Side-chain replacements in a nanobody against a PIN-family protein

Our target is a putative toxin component of a toxin-antitoxin system, a PIN-family protein from Ekhidna sp.

Here is the target sequence: MRVFTDTNFLLSALITDGFSQRVFEEILEQHEPVYSMRVRDELIRKLKTKFQVPNDRIHILLYRIKTYGLVADAEKVKYKLRDANDEIILATAISEKAEVIVTGDKDLLSMNDSISEIEILTPRQFWEKYHEP

And here is our starting binder, a 120-residue nanobody: QVQLQESGGGLVQPGGSLRLSCAASGLTFNVVQFSWYRQAPGKERELVATTNRIFGPTQYADSVKGRFTISRDNAKNTVSLQMNSLKPEDTAVYYCNLAYFDDGDELEYWGQGTQVTVSS

The two are predicted to dock like this:
């Protein structure tokens, strides 16, 4: 599947040793992962400023996602959300024909029942629906 | 619900020491990052010290390196800040901050703050 992942999913997968890390490994091995320039830039910024990760370590973490499809952000949004960043993320995932967004963002998740272009799932929901032992 | 309880602030003379403590309650997940921030009158809030569970070394603001030490107790979800060789410039409200991830969502909580005053 073509799977779009957002910043907070990538953070949780890259800097914790929990369930999101297992979902991330599944996506890398079994699916076609994509993220946008906006998500990449925000990921780097949060690693540096929020989590105080040294630059050499950031490069190692970014190497783990070197096979991700990097896509340009959408120029137009279709759906209104509380956060303009989320509007662009949703529009980008739809325009790049992602089949699912994996995210913990409650505002994005709230759209799942309202739109038909894409599924929006938490890491656990994605695992339960698409992981096969 | 998550609650942060800060303690240990007060008035101290220059060169003195204080130990701040922050206890987190209501959590069902391990905290990924504890941080101490401070805000002096008329200034923006600044990062003082941070410690991460998994990645990155403990980090300190340049102005406090060698004088302050952050430590955490994961079993008690407690973080402390030992402040030695205190200067008048360290006068501020000190805030505890924590972050963790729940199913891809980043959650962040702030304490109410504790006043530290360094004055002769």
């Amino acid at each position: 599947m073509r799977v779009f992942t957002d910043t907070n999913f990538l953070l949780s997968a890259l800097i914790t040793d929990g369930f999101s890390q297992r979902v991330f490994e599944e996506i890398l091995e079994q699916h076609e992962p994509v993220y946008s320039m906006r998500v990449r830039d925000e990921l780097i910024r949060k690693l540096k400023t929020k989590f105080q990760v040294p630059n050499d370590r950031i490069h190692i973490l970014l190497y783990r996602i070197k096979t991700y499809g990097l896509v340009a952000d959408a120029e137009k949004v279709k759906y209104k959300l509380r956060d303009a960043n989320d509007e662009i993320i949703l529009a980008t995932a739809i325009s790049e024909k992602a089949e699912v967004i994996v995210t913990g963002d409650k505002d994005l998740l709230s759209m799942n029942d309202s739109i038909s272009e894409i599924e929006i799932l938490t890491p656990r929901q994605f695992w339960e629906k698409y992981h096969e032992p | 619900q998550v609650q942060l309880q800060e303690s240990g602030g007060g008035l101290v003379q220059p060169g003195g020491s204080l130990r701040l403590s922050c206890a987190a309650s209501g959590l069902t997940f391990n905290v990924v990052q504890f941080s101490w921030y401070r805000q002096a009158p008329g200034k923006e809030r600044e990062l003082v010290a941070t410690t991460n569970r998994i990645f990155g070394p403990t980090q300190y603001a340049d102005s406090v390196k060698g004088r302050f030490t952050i430590s955490r107790d994961n079993a008690k979800n407690t973080v402390s800040l030992q402040m030695n060789s205190l200067k008048p410039e360290d006068t501020a409200v000190y805030y505890c901050n924590l972050a963790y991830f729940d199913d891809g969502d980043e959650l962040e909580y702030w304490g109410q703050g504790t006043q530290v005053t360094v004055s002769s």

The site spans two mostly helical stretches of the target, N8 to Q21 and K46 to R64, plus patches around G104 and T122. It mixes hydrophobic side chains with lysines and arginines, and the binder meets it mainly through its CDR2 and CDR3 loops. Numbering runs sequentially along each chain, without an antibody scheme.

Every structure and outcome here is a model's prediction, unverified by measurement. Replacements are always in the binder, and we compare each variant with the best design so far, the incumbent.

1. With D103E and D105L in place, predicted binding falls sharply. In CDR3, D103 hydrogen-bonds to the target's T122 and R124 backbone, while D105 rests against the target's G104. The variant cannot be placed reliably. Glutamate may be too long for those bonds, but the leucine could also be responsible.

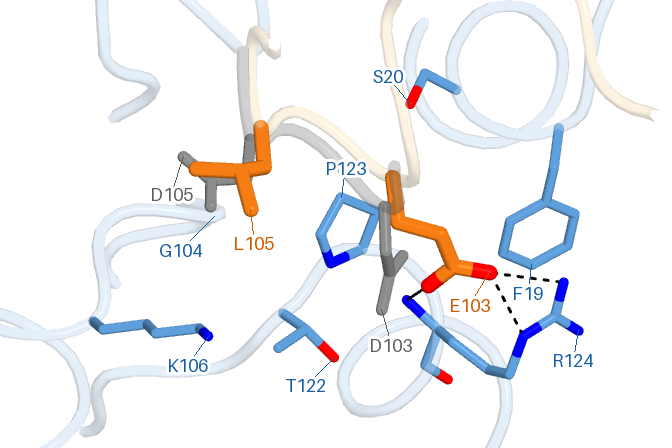
D103E and D105L near the target's G104, T122 and R124, with old side chains gray, new ones orange and target residues blue. Here and below, any dashes link polar atoms that lie close in one sampled model; the description keeps to bonds found in a majority of the models.

2. It seems that the N30D, F55Y variant binds more strongly than the incumbent in the model, so we keep both replacements. Position 30, in CDR1, makes no lasting contact either way. In CDR2, the ring at 55 keeps the target's I15 and trades R57 and L61 for F51 and V53. That hydrophobic seat may explain the gain, though tyrosine is not tested alone.

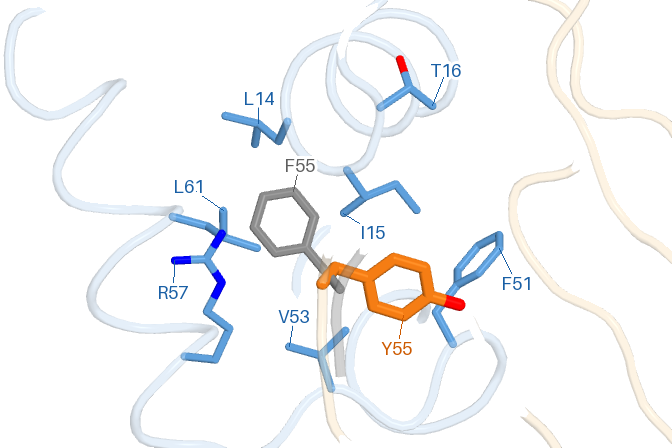
F55Y among the target's I15, F51, V53, R57 and L61.

3. What V32I, Y55M and D103E produce is much weaker predicted binding, with no dependable arrangement of the complex. V32, in CDR1, only grazes the target in the incumbent, whereas Y55 and D103 are well engaged. D103E has now appeared in both variants that fail to dock, which makes it a suspect.

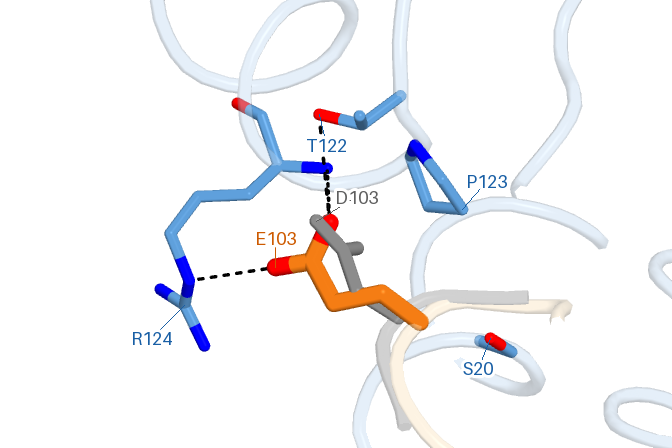
D103E beside the target's T122, P123 and R124.

4. With Q33M, D105R and E106D in place, computed binding falls. Methionine lies against the target's F51 as glutamine did. D106 keeps the salt bridges to the target's K46 and K50, but swaps F51 for N8. R105 brings positive charge close to the target's K106, a plausible penalty, and the binder's E108 loses its bridge to K50.

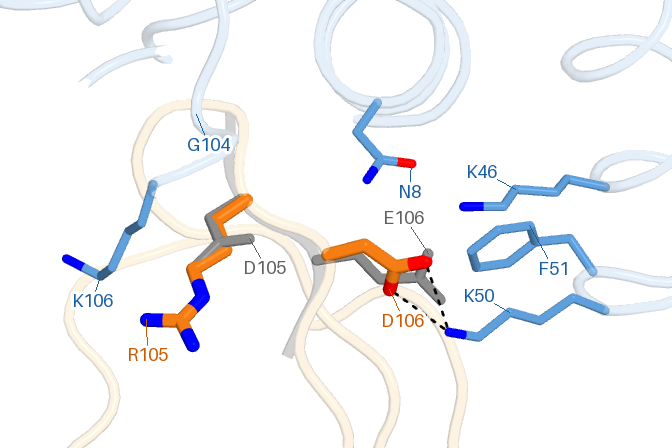
E106D and D105R near the target's K46, K50 and K106.

5. The I54R, A99V variant is predicted to bind more strongly, and it becomes the incumbent. Valine, in CDR3, presses against the target's K50 and F51, where alanine only brushed F51. R54 has looser contact with the target's I15, T16 and D17 than isoleucine had, and the binder's R53 loses its D17 salt bridge. Meanwhile, the binder's N52 and P57 pick up the target's Q52. Better filling at 99 is a reasonable guess at the cause.

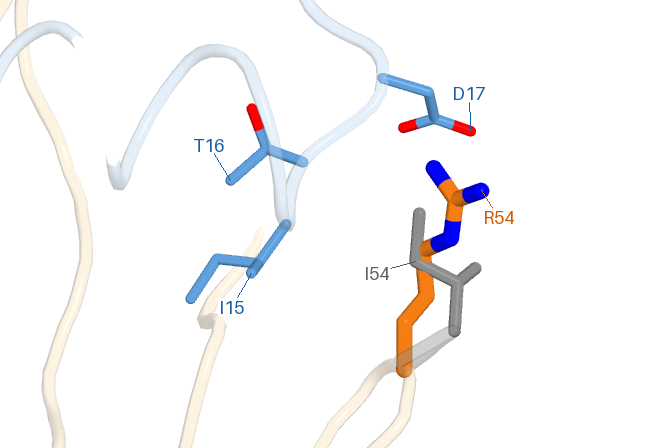
I54R beside the target's I15, T16 and D17.

6. What R54E and V99Y produce is weaker modelled binding. Tyrosine reaches the same target residues as valine, K50 and F51, so its bulk brings no new partner. Glutamate leaves the target's I15 to D17 stretch, perhaps repelled by D17, and only skims R57. The binder's Q33 gains a hydrogen bond to K50, while its N52 loses one to Q52.

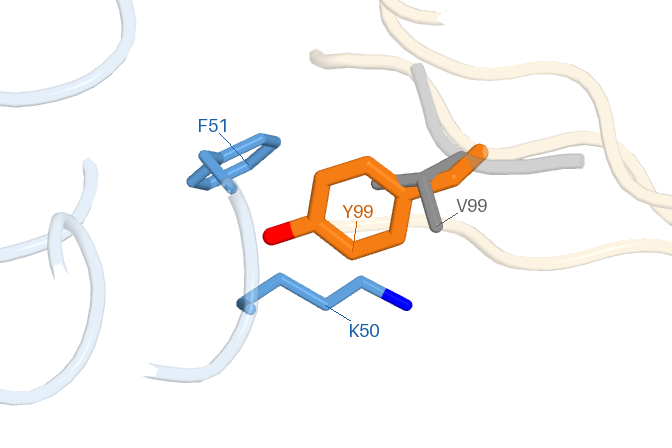
V99Y against the target's K50 and F51.

7. With T50I and F101S in place, expected binding drops steeply. The ring of F101, in CDR3, nestles among the target's N8, L11, S12, I15 and F51. Serine offers just a hydrogen bond to S12. Isoleucine at 50 makes closer contact with the target's Q52, so the vacated hydrophobic hollow is the likelier cause.

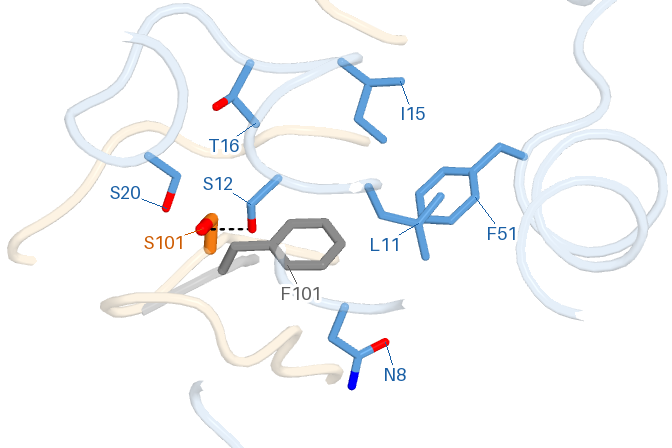
F101S among the target's N8, L11, S12, I15 and F51.

8. It seems that the Y55R, D105E variant binds less strongly than the incumbent in the model. E105 gains a salt bridge with the target's K106, which sounds helpful. But R55 keeps only I15 of tyrosine's partners, giving up the target's V53 and R57, and approaches the like-charged R64. That probably outweighs the bridge.

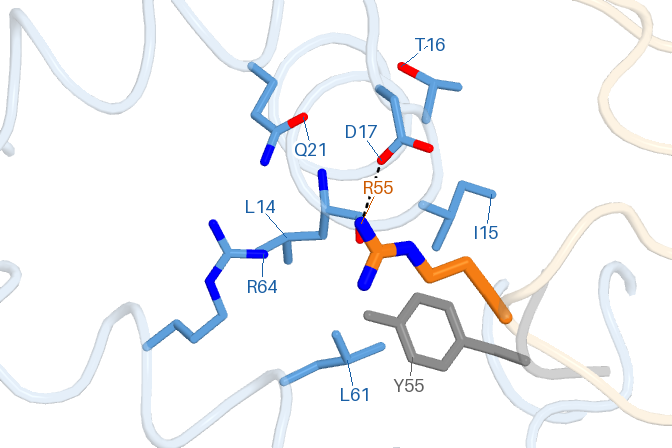
Y55R near the target's I15, L61 and R64.

9. What G56L and E108R produce is far weaker predicted binding. In CDR2, leucine adds contact with the target's F51 and V53, yet the binder's Q33, N52 and P57 lose contacts nearby, as though the loop were displaced. In CDR3, R108 turns a salt bridge with the target's K50 into a meeting of positive charges. Either could hurt.

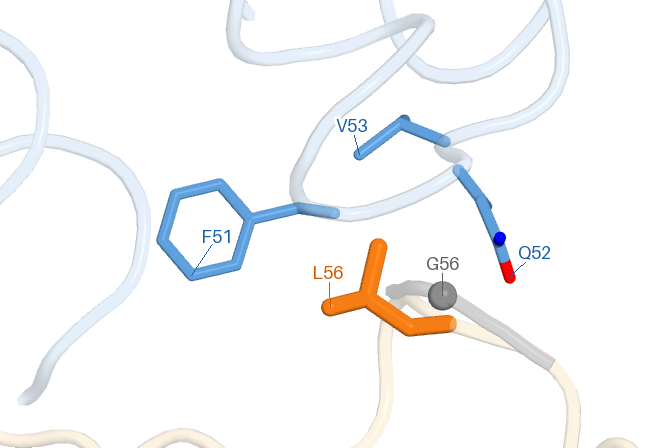
G56L beside the target's F51, Q52 and V53.

10. With Y55R and D105G in place, computed binding falls sharply, and no convincing complex forms. Arginine again replaces the ring that lay against the target's I15, V53 and R57. This time there is no glutamate at 105 to compensate, and glycine may loosen CDR3.

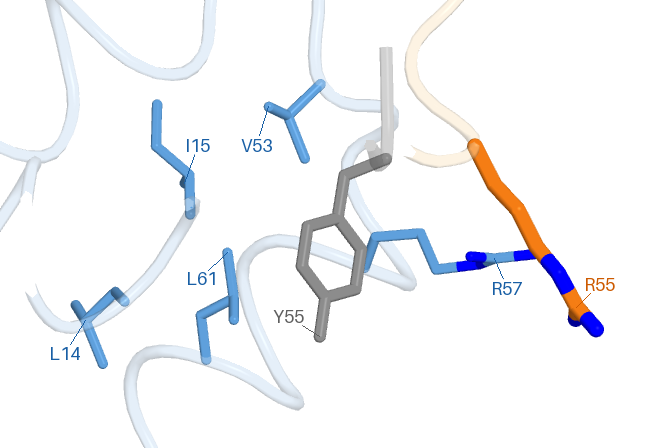
Y55R near the target's I15, V53 and R57, with the variant laid onto the earlier design's pose.

11. The Y55R, G104S, E106N variant is predicted to bind far less strongly, again with no reliable placement. Besides losing tyrosine, it removes the charge that pairs with the target's K46. It also adds a side chain at the binder's G104, which skirts the target's N8, F9, S12 and P123, where room may be scarce. We cannot separate these effects.

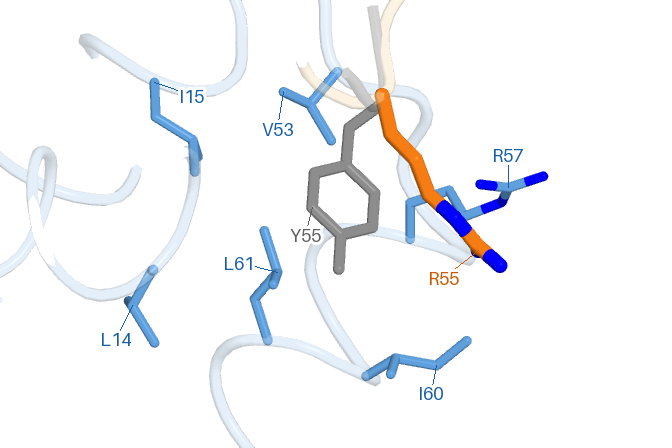
Y55R by the target's I15, V53 and L61, with the variant superimposed on the earlier design's pose.

12. What Y55L and E108G produce is essentially unaltered predicted binding, and the incumbent stays. Leucine keeps the target's I15 and V53, suggesting that hydrophobic bulk can stand in for the ring. Glycine gives up the salt bridge to the target's K50, though the binder's E106 now leans on that lysine. The bridge looks dispensable here.

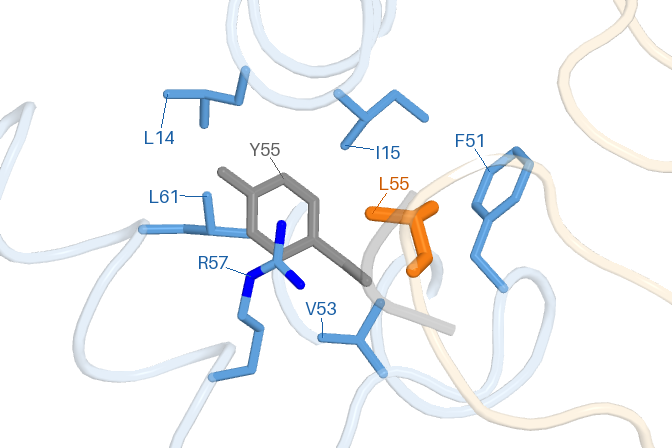
Y55L near the target's I15, V53 and R57.

13. With D103Y and D105T in place, modelled binding falls steeply, and the binder finds no settled position. Tyrosine is probably too large to reproduce aspartate's hydrogen bonds at the target's T122 and R124. Threonine also removes a second negative charge from CDR3.

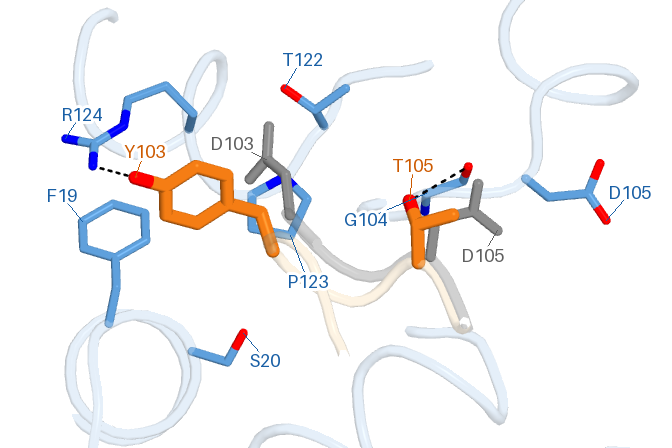
D103Y and D105T near the target's G104, T122 and R124.

14. It seems that the D103L, G104T variant binds far less strongly in the model, which cannot dock it with any certainty. Leucine's side chain cannot hydrogen-bond to the target's T122, and threonine may crowd the glycine's narrow space. Every replacement of the binder's D103 has accompanied failed docking, though always alongside another change.

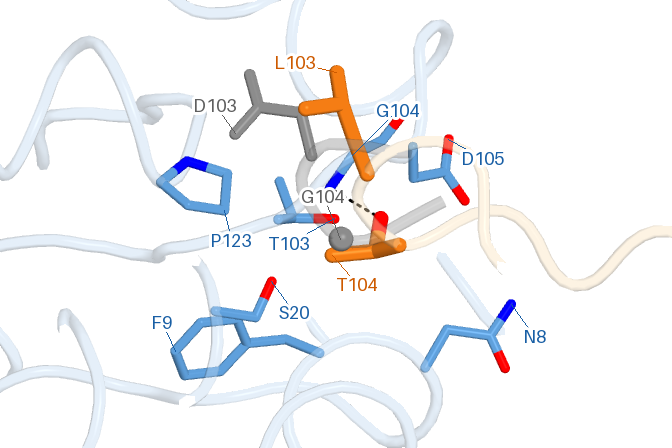
D103L and G104T near the target's N8, F9, S20 and P123.

15. What G56N and V99A produce is much weaker expected binding. Asparagine makes no lasting contact, alanine merely brushes the target's F51, and the binder's N52 and P57 lose the target's Q52. Reversing the valine plausibly costs packing. But those Q52 contacts also vanished with G56L, so the loop may need glycine's flexibility.

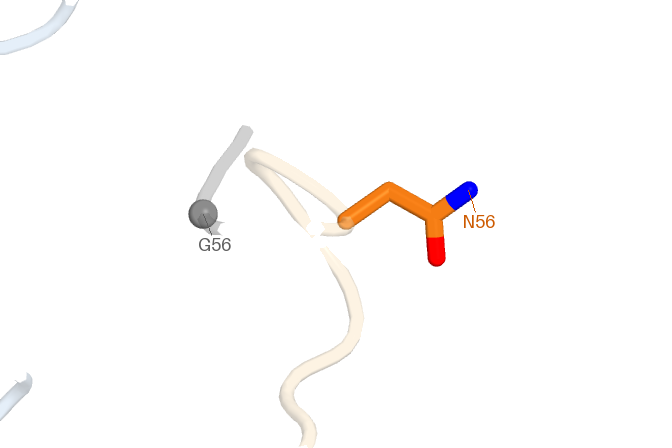
G56N, with the old binder laid onto the new pose and no target residue close enough to draw.

16. With Y55K, E106Q and E108D in place, predicted binding falls. Lysine gives up all of tyrosine's contacts, fitting the idea that this position dislikes positive charge. Q106 reduces the salt bridge with the target's K46 to a hydrogen bond. D108 keeps its bridge to the target's K50, but the binder's V99 loses touch with that lysine.

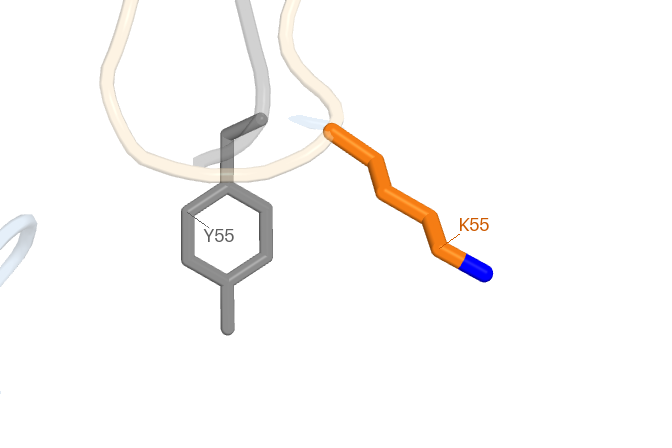
Y55K, with the old binder superimposed on the new pose and no target residue within drawing range.

17. The R53A, E108D variant is predicted to bind less strongly than the incumbent. R53 only grazed the target's D17, and D108 still pairs with the target's K50, so the direct contacts explain little. The effect may be indirect, since the binder's N52 and P57 again let go of the target's Q52.

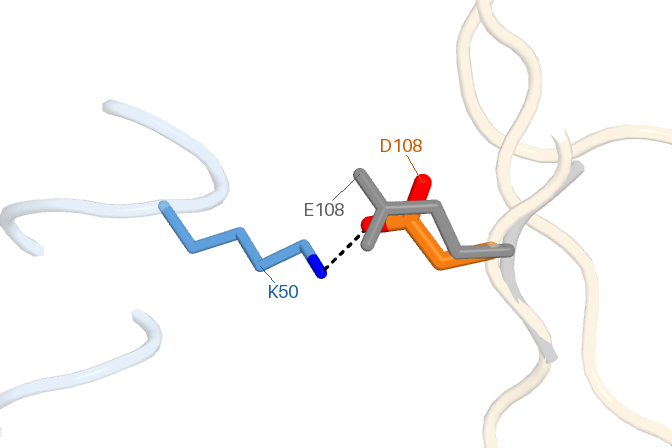
E108D beside the target's K50.

18. What V32A, N52L and P57L produce is tighter predicted binding, and we keep all three. L52 exchanges hydrogen bonds to the target's F51 backbone and Q52 for contact with I15. L57 moves from Q52 to the target's V53 and P54, while the smaller A32 withdraws from F51. The binder's T50 and framework L47 take over at Q52, and R54 gains a hydrogen bond to the target's A13 backbone. Broader hydrophobic contact may be responsible, but no single replacement can claim the credit.

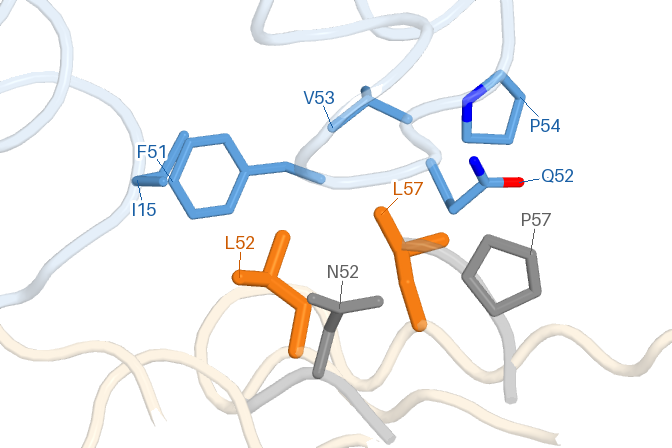
N52L and P57L near the target's I15, F51, Q52, V53 and P54.

That variant is our best overall. It carries N30D, V32A, N52L, I54R, F55Y, P57L and A99V, and is predicted to bind far better than the start, with a confidently modelled interface.

Its sequence is: QVQLQESGGGLVQPGGSLRLSCAASGLTFDVAQFSWYRQAPGKERELVATTLRRYGLTQYADSVKGRFTISRDNAKNTVSLQMNSLKPEDTAVYYCNLVYFDDGDELEYWGQGTQVTVSS

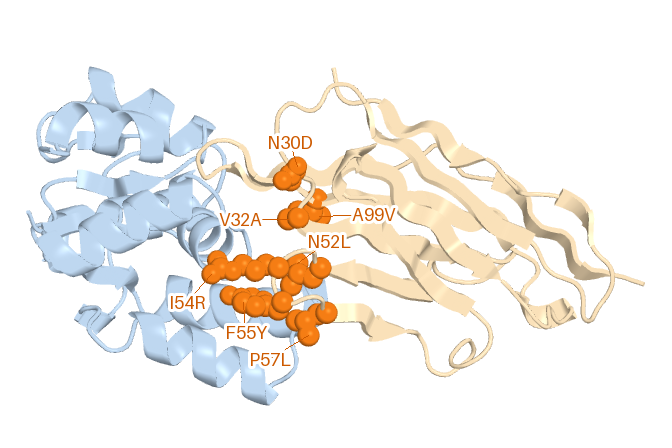
The whole final complex, with the target pale blue, the binder pale orange and side chains that differ from the start as orange spheres.

So what does this target want? Remembering that every replacement came with others, the predictions favor hydrophobic cover for its I15, F51 and V53. The binder supplies that with phenylalanine at 101, valine at 99 and leucines at 52 and 57. Position 55 suits tyrosine, which finishes against the target's R57 and L61, and appears to tolerate leucine.

Around that core, the predictions favor aspartate at binder position 103 for the target's T122 and R124, and glutamate at 106 for K46. The binder's Q33 and R54 add hydrogen bonds to the target's backbone, while the salt bridge from 108 seems optional.

They argue against shrinking F101, replacing D103, or adding side chains at the binder's glycines 56 and 104. They also disfavor positive charge at 55, 105 or 108, where the target already presents arginines and lysines.